The surface this nanobody covers is mostly helical, with a strand and loops at its edge, and it mixes hydrophobic side chains with charged ones. It belongs to a type IV pilus assembly protein from Geobacteraceae, possibly a single domain of it.

Target sequence: MIEQRRFHRVRFTAKSELNHNDITYQGQLENISLSGALVSCIDGIIVPQGEECTLTVYLDWENLPLRLVVEIIHASFTMVGMKFVSCDADTKGRLYKLMERVTTEPDRLRNELRLLDRESD

Starting nanobody: QVQLVESGGGLVQAGGSLRLSCGASGTTSSIVQMGWYRQASGKQRELVASIFSNGSKNYADSVKGRFTISRDNAKNTVYLQMNSLKPEDTAVYYCKALGFDGDRLKKYWGQGTQVTVSS

The two are predicted to dock like this:
């Protein structure tokens, strides 16, 4: 039984912030996919699994950061894994373009897009 | 939302050339692919050429070597240069964009532009 699609993760470091209930944690993106991310946080983080946060990712080549609503799926004191819950259409397209820029598996990324396109019917 | 406007169609003799343009407006940063499809009378719409945001291109076998797709990112415009046109290329040509609407991919179509190739 095929139960979930899997999106490849790409090692990519960028300055990031994770906001939870008006508390902002400074951190660094460690990897990213079309559906999720791993962030290391400098001062440690106390956010329970299942909580929603806002992830902001700062990109060196453009002024507008990526901003996504995320759900925490696992957390240790300094490492936080998350899945993307929502973002506007511009942000999702910019996420895809980021993946194109940094992926070492461009054919896999295109196949992931084709699968999403097939389901948009 | 994305809106697409085609231009450049018309009547041309076999062996001639045309250049189609498709300008995109609206939430254009969400667009990840643009391309051209065509529909001849009585036939299904078929892919002609597409271009991804990273510049990767795809062509139908029937147009390889004759048609070239290109993009001007600054203007959010794609072009289809059509050379060595044949009567079989006669069709309505549609611009298509594929872009995210939230987490879903959405297909956007232009109104179409008629290309007629006379023998």
């Amino acid at each position: 039984m095929i139960e979930q699609r899997r999106f490849h993760r790409v090692r990519f470091t960028a300055k990031s912030e994770l906001n939870h209930n008006d508390i902002t944690y400074q951190g660094q993106l460690e990897n990213i996919s079309l559906s999720g991310a791993l962030v290391s946080c400098i001062d440690g983080i106390i956010v329970p699994q299942g909580e929603e946060c806002t992830l902001t990712v700062y990109l060196d080549w453009e002024n507008l950061p990526l901003r996504l609503v995320v759900e925490i799926i696992h957390a240790s004191f300094t490492m936080v894994g998350m899945k993307f819950v929502s973002c506007d259409a511009d942000t999702k397209g910019r996420l895809y373009k980021l993946m194109e820029r940094v992926t070492t598996e461009p054919d896999r990324l295109r196949n992931e897009l084709r699968l999403l396109d097939r389901e948009s019917d | 939302q994305v809106q697409l406007v085609e231009s450049g169609g018309g009547l041309v003799q076999a062996g001639g050339s045309l250049r189609l343009s498709c300008g995109a407006s609206g939430t254009t940063s969400s667009i990840v692919q643009m391309g051209w499809y065509r529909q001849a009378s009585g036939k299904q719409r078929e892919l002609v050429a597409s271009i991804f945001s990273n510049g990767s291109k795809n062509y139908a076998d029937s147009v390889k070597g004759r048609f070239t797709i290109s993009r001007d990112n600054a203007k959010n415009t794609v072009y289809l240069q059509m050379n060595s046109l044949k009567p079989e290329d006669t069709a309505v040509y549609y611009c298509k964009a594929l872009g995210f609407d939230g987490d879903r991919l959405k297909k956007y179509w232009g109104q179409g532009t008629q290309v007629t190739v006379s023998s």

Every structure and binding outcome here is predicted rather than measured. Numbering runs sequentially along each chain and follows no antibody scheme. Each mutant is built on and compared with the working design, the best so far, which at first is the starting nanobody.

Leucine in place of Phe100 with lysine in place of Leu105, both in CDR3, is predicted to be strongly deleterious. The phenylalanine lies against target Lys92, Tyr96, Leu113 and Leu116, and the original leucine against target Leu113, Leu116 and Asp117. The mutant cannot be placed reliably. It probably loses hydrophobic cover, though the two effects cannot be separated.

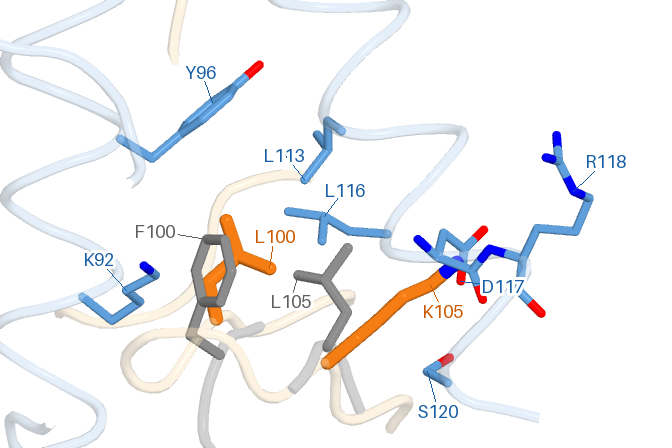
Leucine in place of Phe100 and lysine in place of Leu105, overlaid on the earlier pose near target Tyr96, Leu113 and Leu116, with old side chains gray, new ones orange and target residues blue. These views use one predicted model apiece and draw its polar contacts as dashes; the discussion ignores those that don't recur across predictions.

With leucine in place of both Gln33 (CDR1) and Asp103 (CDR3), computed binding goes up. Gln33 has no steady partner, whereas Leu33 meets target Leu113. Position 103 trades a salt bridge to target Lys92 for packing along target Phe84, Val85, Ser86 and Cys87. Elsewhere, binder Lys96 gains a salt bridge to target Asp117 and binder Gly102 a backbone hydrogen bond to target Ala89, while two CDR1 serines lose packing. Added nonpolar contact plausibly helps, but neither leucine can be credited alone. Both enter the working design.

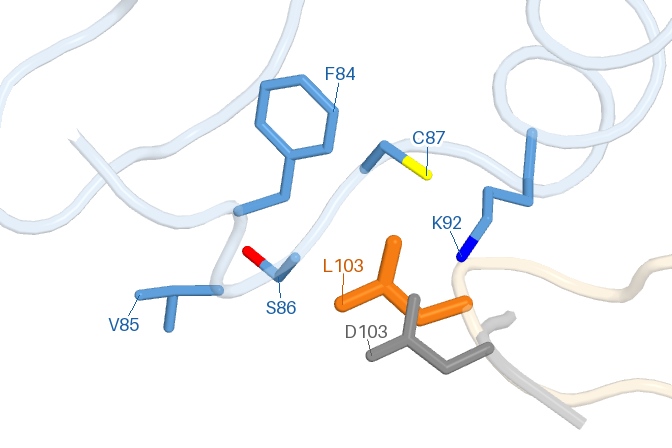
Leucine in place of Asp103, beside target Phe84 to Cys87 and Lys92.

Glycine in place of Asn54, in CDR2, is predicted to be neutral. Packing against target Glu100 disappears, but the backbone hydrogen bond to it survives, suggesting that the side chain adds little. Asn54 stays.

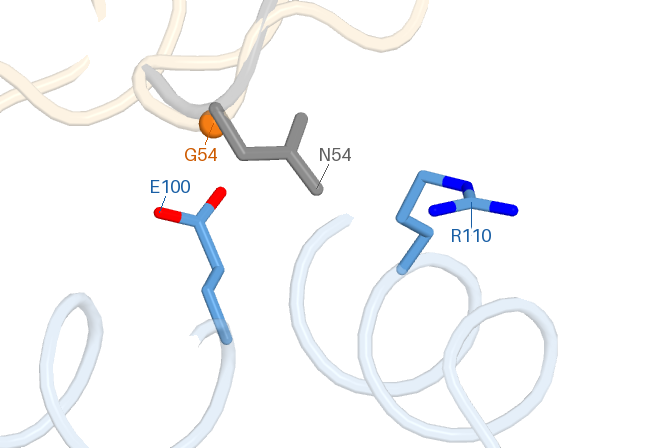
Glycine in place of Asn54, near target Glu100 and Arg110.

The mutant with serine in place of Leu98, in CDR3, is expected to be a stronger binder. Leucine rests on target Leu113 and Asp117, while serine hydrogen-bonds to that aspartate, and a small hydroxyl likely suits the carboxylate better. Binder Leu33 now also reaches target Asp117, and binder Phe52 reaches target Arg114, although a few other contacts lapse. Ser98 is carried forward.

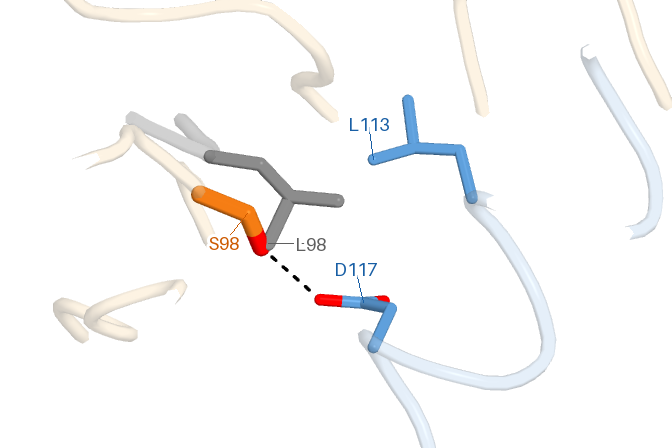
Serine in place of Leu98, with target Leu113 and Asp117.

Leucine in place of Ser56, in CDR2, sends computed binding sharply down. The position still touches target Arg110 but no longer hydrogen-bonds to it, and binder Leu33 and Phe52 lose the contacts they have just gained. Either the missing hydroxyl or the added bulk could be responsible. Ser56 is retained.

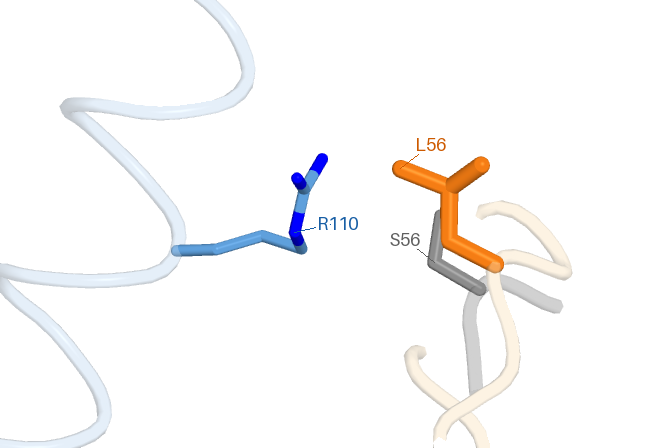
Leucine in place of Ser56, next to target Arg110.

Tyrosine in place of Phe52, in CDR2, together with tryptophan in place of Ser98 gives a far poorer predicted binder. In the working design, Phe52 covers target Arg110, Leu113 and Arg114, and Ser98 bonds to target Asp117. No dependable complex emerges for the mutant, so crowding by tryptophan is only a guess. Neither substitution is kept.

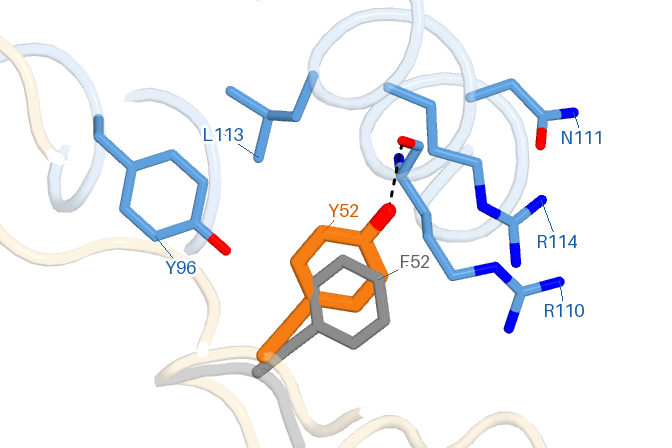
Tyrosine in place of Phe52, among target Arg110, Leu113 and Arg114.

Tyrosine in place of Ser98, on its own, underperforms badly in silico. The serine that bonds to target Asp117 is gone, and again the binding geometry is uncertain. Since leucine is accommodated here and serine is preferred, an aromatic ring is probably too large. Ser98 stays.

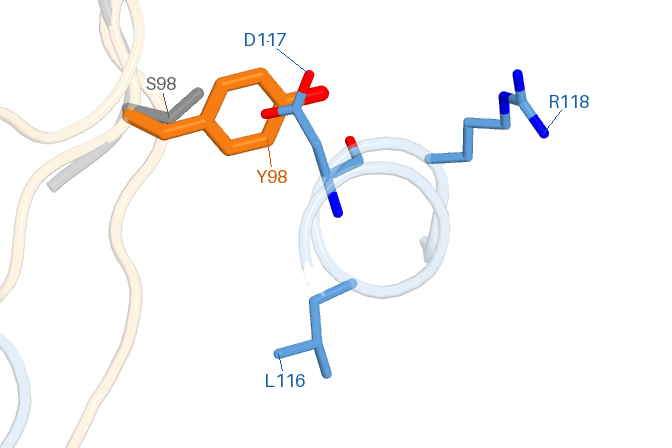
Tyrosine in place of Ser98, overlaid on the earlier pose by target Leu116, Asp117 and Arg118.

Aspartate in place of Asn58, in CDR2, is predicted to be beneficial. The asparagine only grazes target Arg114, whereas aspartate forms a salt bridge with it. The two side chains are nearly the same size, so the complementary charge is the likely cause. Asp58 joins the working design.

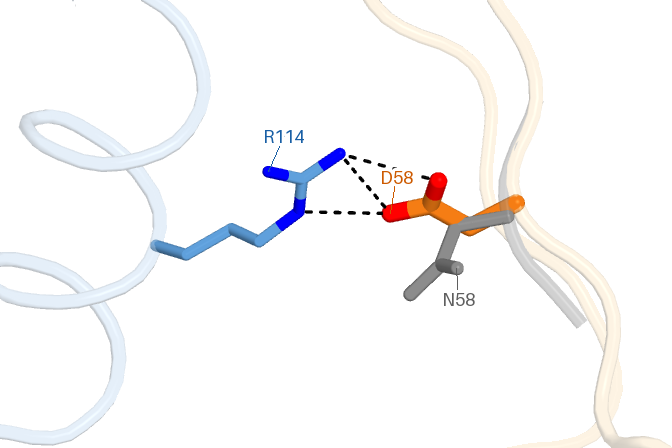
Aspartate in place of Asn58, with target Arg114.

Asparagine in place of Asp101, in CDR3, leaves computed binding about level. Either residue merely brushes target Ala89, so the charge appears to have no partner here. The working design is unchanged.

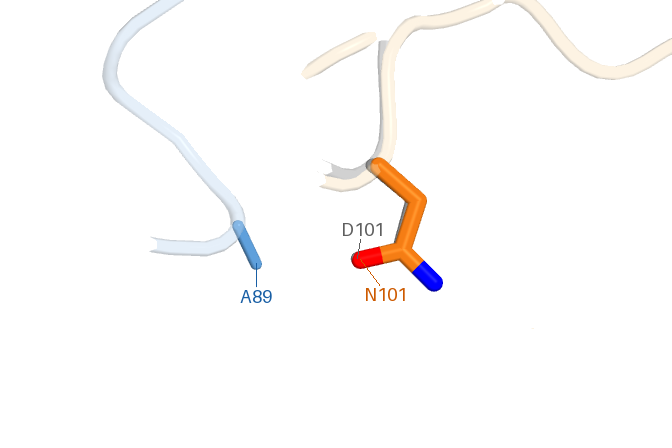
Asparagine in place of Asp101, near target Ala89.

Alanine in place of Ser56, combined with asparagine in place of Asp101, is also predicted to be neutral. Alanine keeps the packing against target Arg110 without the hydrogen bond, and position 101 still skims target Ala89. That bond therefore looks dispensable, which points to bulk as the trouble with leucine at 56. Neither substitution is adopted.

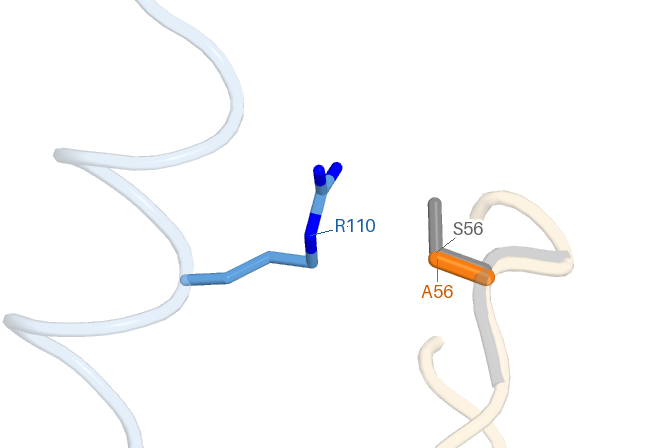
Alanine in place of Ser56, beside target Arg110.

A CDR3 mutant with lysine in place of Arg104 and valine in place of Leu105 is expected to be a weaker binder. Position 104 has no lasting contact either way. Valine keeps target Leu116 and Asp117 and adds Ser120, but loses target Leu113, as does binder Leu33. Uncovering that leucine is the likelier cause, though valine is not tested alone. The pair is dropped.

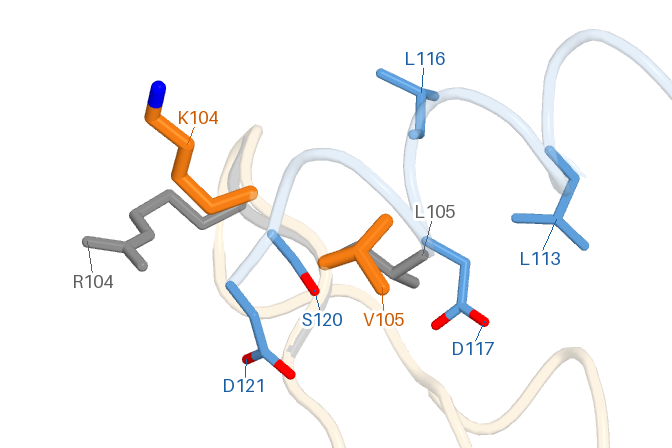
Valine in place of Leu105 and lysine in place of Arg104, with target Leu113, Leu116, Asp117 and Ser120.

With glycine in place of Phe100, computed binding falls steeply. The ring spans target Lys92, Gly93, Tyr96, Leu113 and Leu116, while glycine makes only glancing contacts. Binder Val32 and Leu33 also come away from target Leu113, and a few new contacts elsewhere do not compensate. Phe100 appears to anchor the hydrophobic center, and it stays.

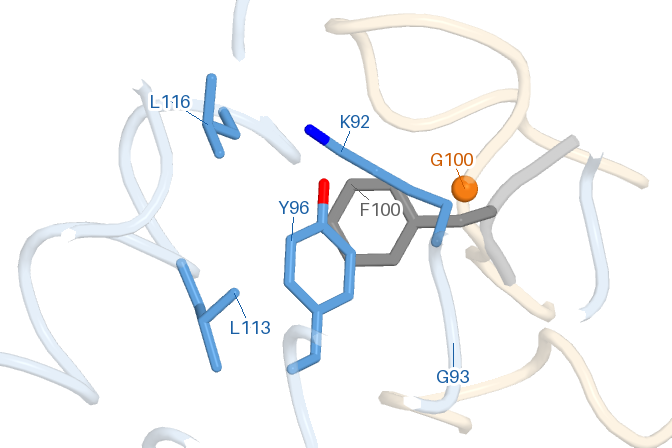
Glycine in place of Phe100, among target Lys92, Gly93, Tyr96, Leu113 and Leu116.

Threonine in place of Phe52 plus lysine in place of Arg104 underperforms in silico. Where the ring lies across target Arg110, Leu113 and Arg114, threonine hardly reaches the surface. Lys104 gains a hydrogen bond to the backbone of target Asp121, but the lost packing probably outweighs it. Both are set aside.

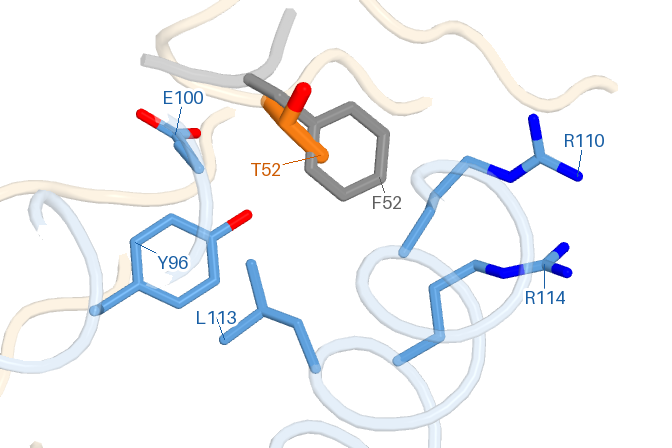
Threonine in place of Phe52, near target Tyr96, Arg110, Leu113 and Arg114.

Arginine in place of Ser53, in CDR2, makes a comparable predicted binder. A hydrogen bond to target Glu100 becomes a salt bridge, but the arginine also sits against the like-charged target Lys97, and binder Asn54 loses its hold on the glutamate. Gains and costs may cancel. Ser53 remains.

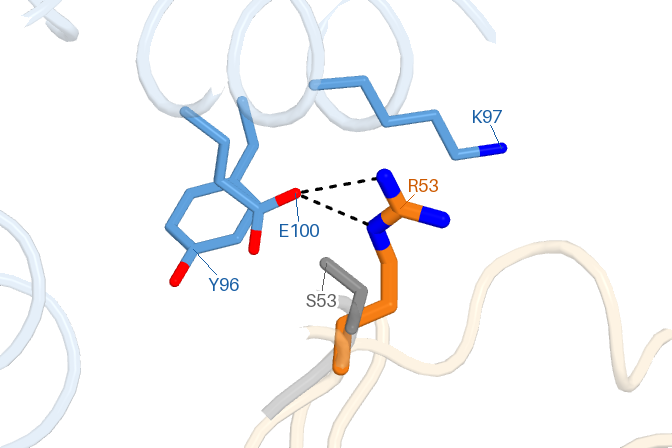
Arginine in place of Ser53, with target Tyr96, Lys97 and Glu100.

Tyrosine in place of Phe52, now alone, is predicted to be neutral. The ring still covers target Arg110 and Leu113, and a hydrogen bond replaces the packing on target Arg114. This implicates tryptophan at 98 in the earlier double mutant, although that design lacks Asp58. Phe52 is kept.

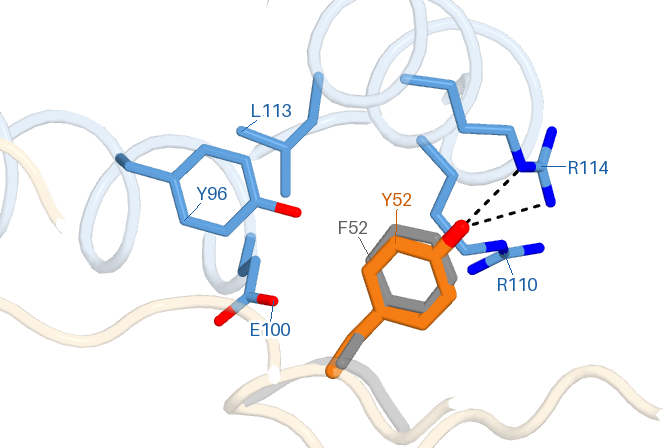
Tyrosine in place of Phe52, beside target Arg110, Leu113 and Arg114.

With arginine in place of Lys107, in CDR3, computed binding is essentially unchanged. Lysine touches target Asp117 and bonds to its backbone. Arginine does the same at target Ser120 and forms a salt bridge with target Asp121, apparently an even trade. Lys107 stays.

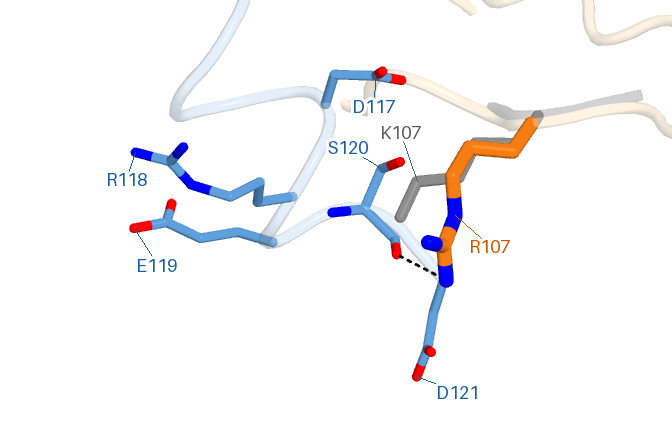
Arginine in place of Lys107, along target Asp117 to Asp121.

Lysine in place of Leu33 with glutamate in place of Phe100 is predicted to be severely deleterious. Both original residues press on target Leu113, and the mutant has no trustworthy modelled position. Burying charges in this nonpolar cluster is presumably costly, though each substitution's share is unknown. Neither is carried forward.

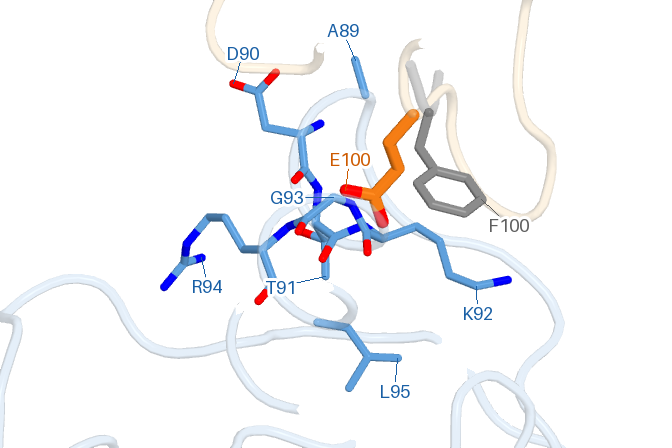
Glutamate in place of Phe100, overlaid on the earlier pose by target Ala89 to Leu95.

Glutamate in place of Leu103 yields a poorer predicted binder. It keeps contact with target Val85, Ser86 and Cys87 and restores a salt bridge to target Lys92, but loses target Phe84. Nonpolar contact seems worth more here than the ion pair, so Leu103 remains.

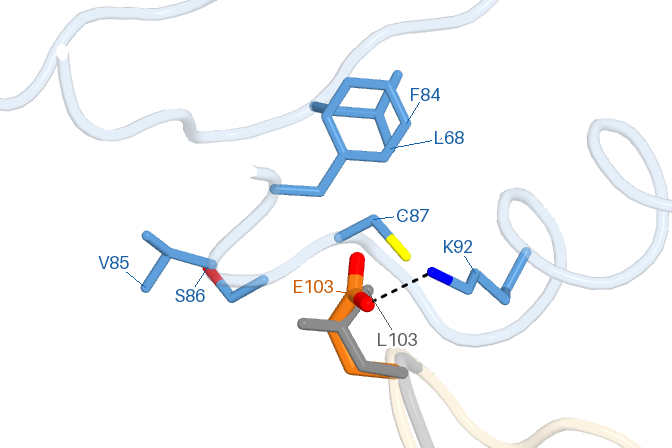
Glutamate in place of Leu103, with target Phe84 to Cys87 and Lys92.

The best design overall carries leucine in place of Gln33, aspartate in place of Asn58, serine in place of Leu98 and leucine in place of Asp103. It is a far better predicted binder than the starting nanobody, and its interface is modelled with confidence.

Final sequence: QVQLVESGGGLVQAGGSLRLSCGASGTTSSIVLMGWYRQASGKQRELVASIFSNGSKDYADSVKGRFTISRDNAKNTVYLQMNSLKPEDTAVYYCKASGFDGLRLKKYWGQGTQVTVSS

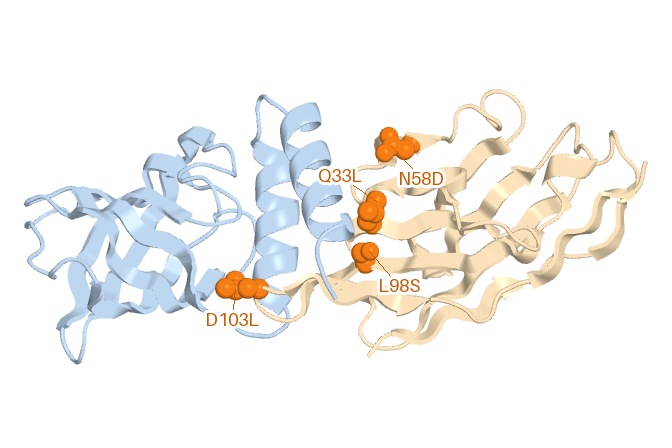
The whole final complex, with the target pale blue, the binder pale orange and the side chains that differ from the start as orange spheres.

The predictions favor a binder that covers target Tyr96, Leu113 and Leu116 with a hydrophobic cluster: phenylalanine at 100, valine at 32, leucines at 33 and 105, and phenylalanine or tyrosine at 52. At 103, a leucine reaching target Phe84 is preferred to an acid paired with target Lys92. Around this center, they favor compact polar partners for the target's charges, with aspartate at 58 for Arg114 and serine at 98 for Asp117, which also pairs with binder Lys96. Binder positions 53, 54, 101 and 107 tolerate the substitutions tried, and an extra salt bridge at 53 or 107 brings no computed gain. The changes to avoid are shrinking or charging the hydrophobic cluster, putting an aromatic ring at 98, and giving position 56 a side chain as bulky as leucine.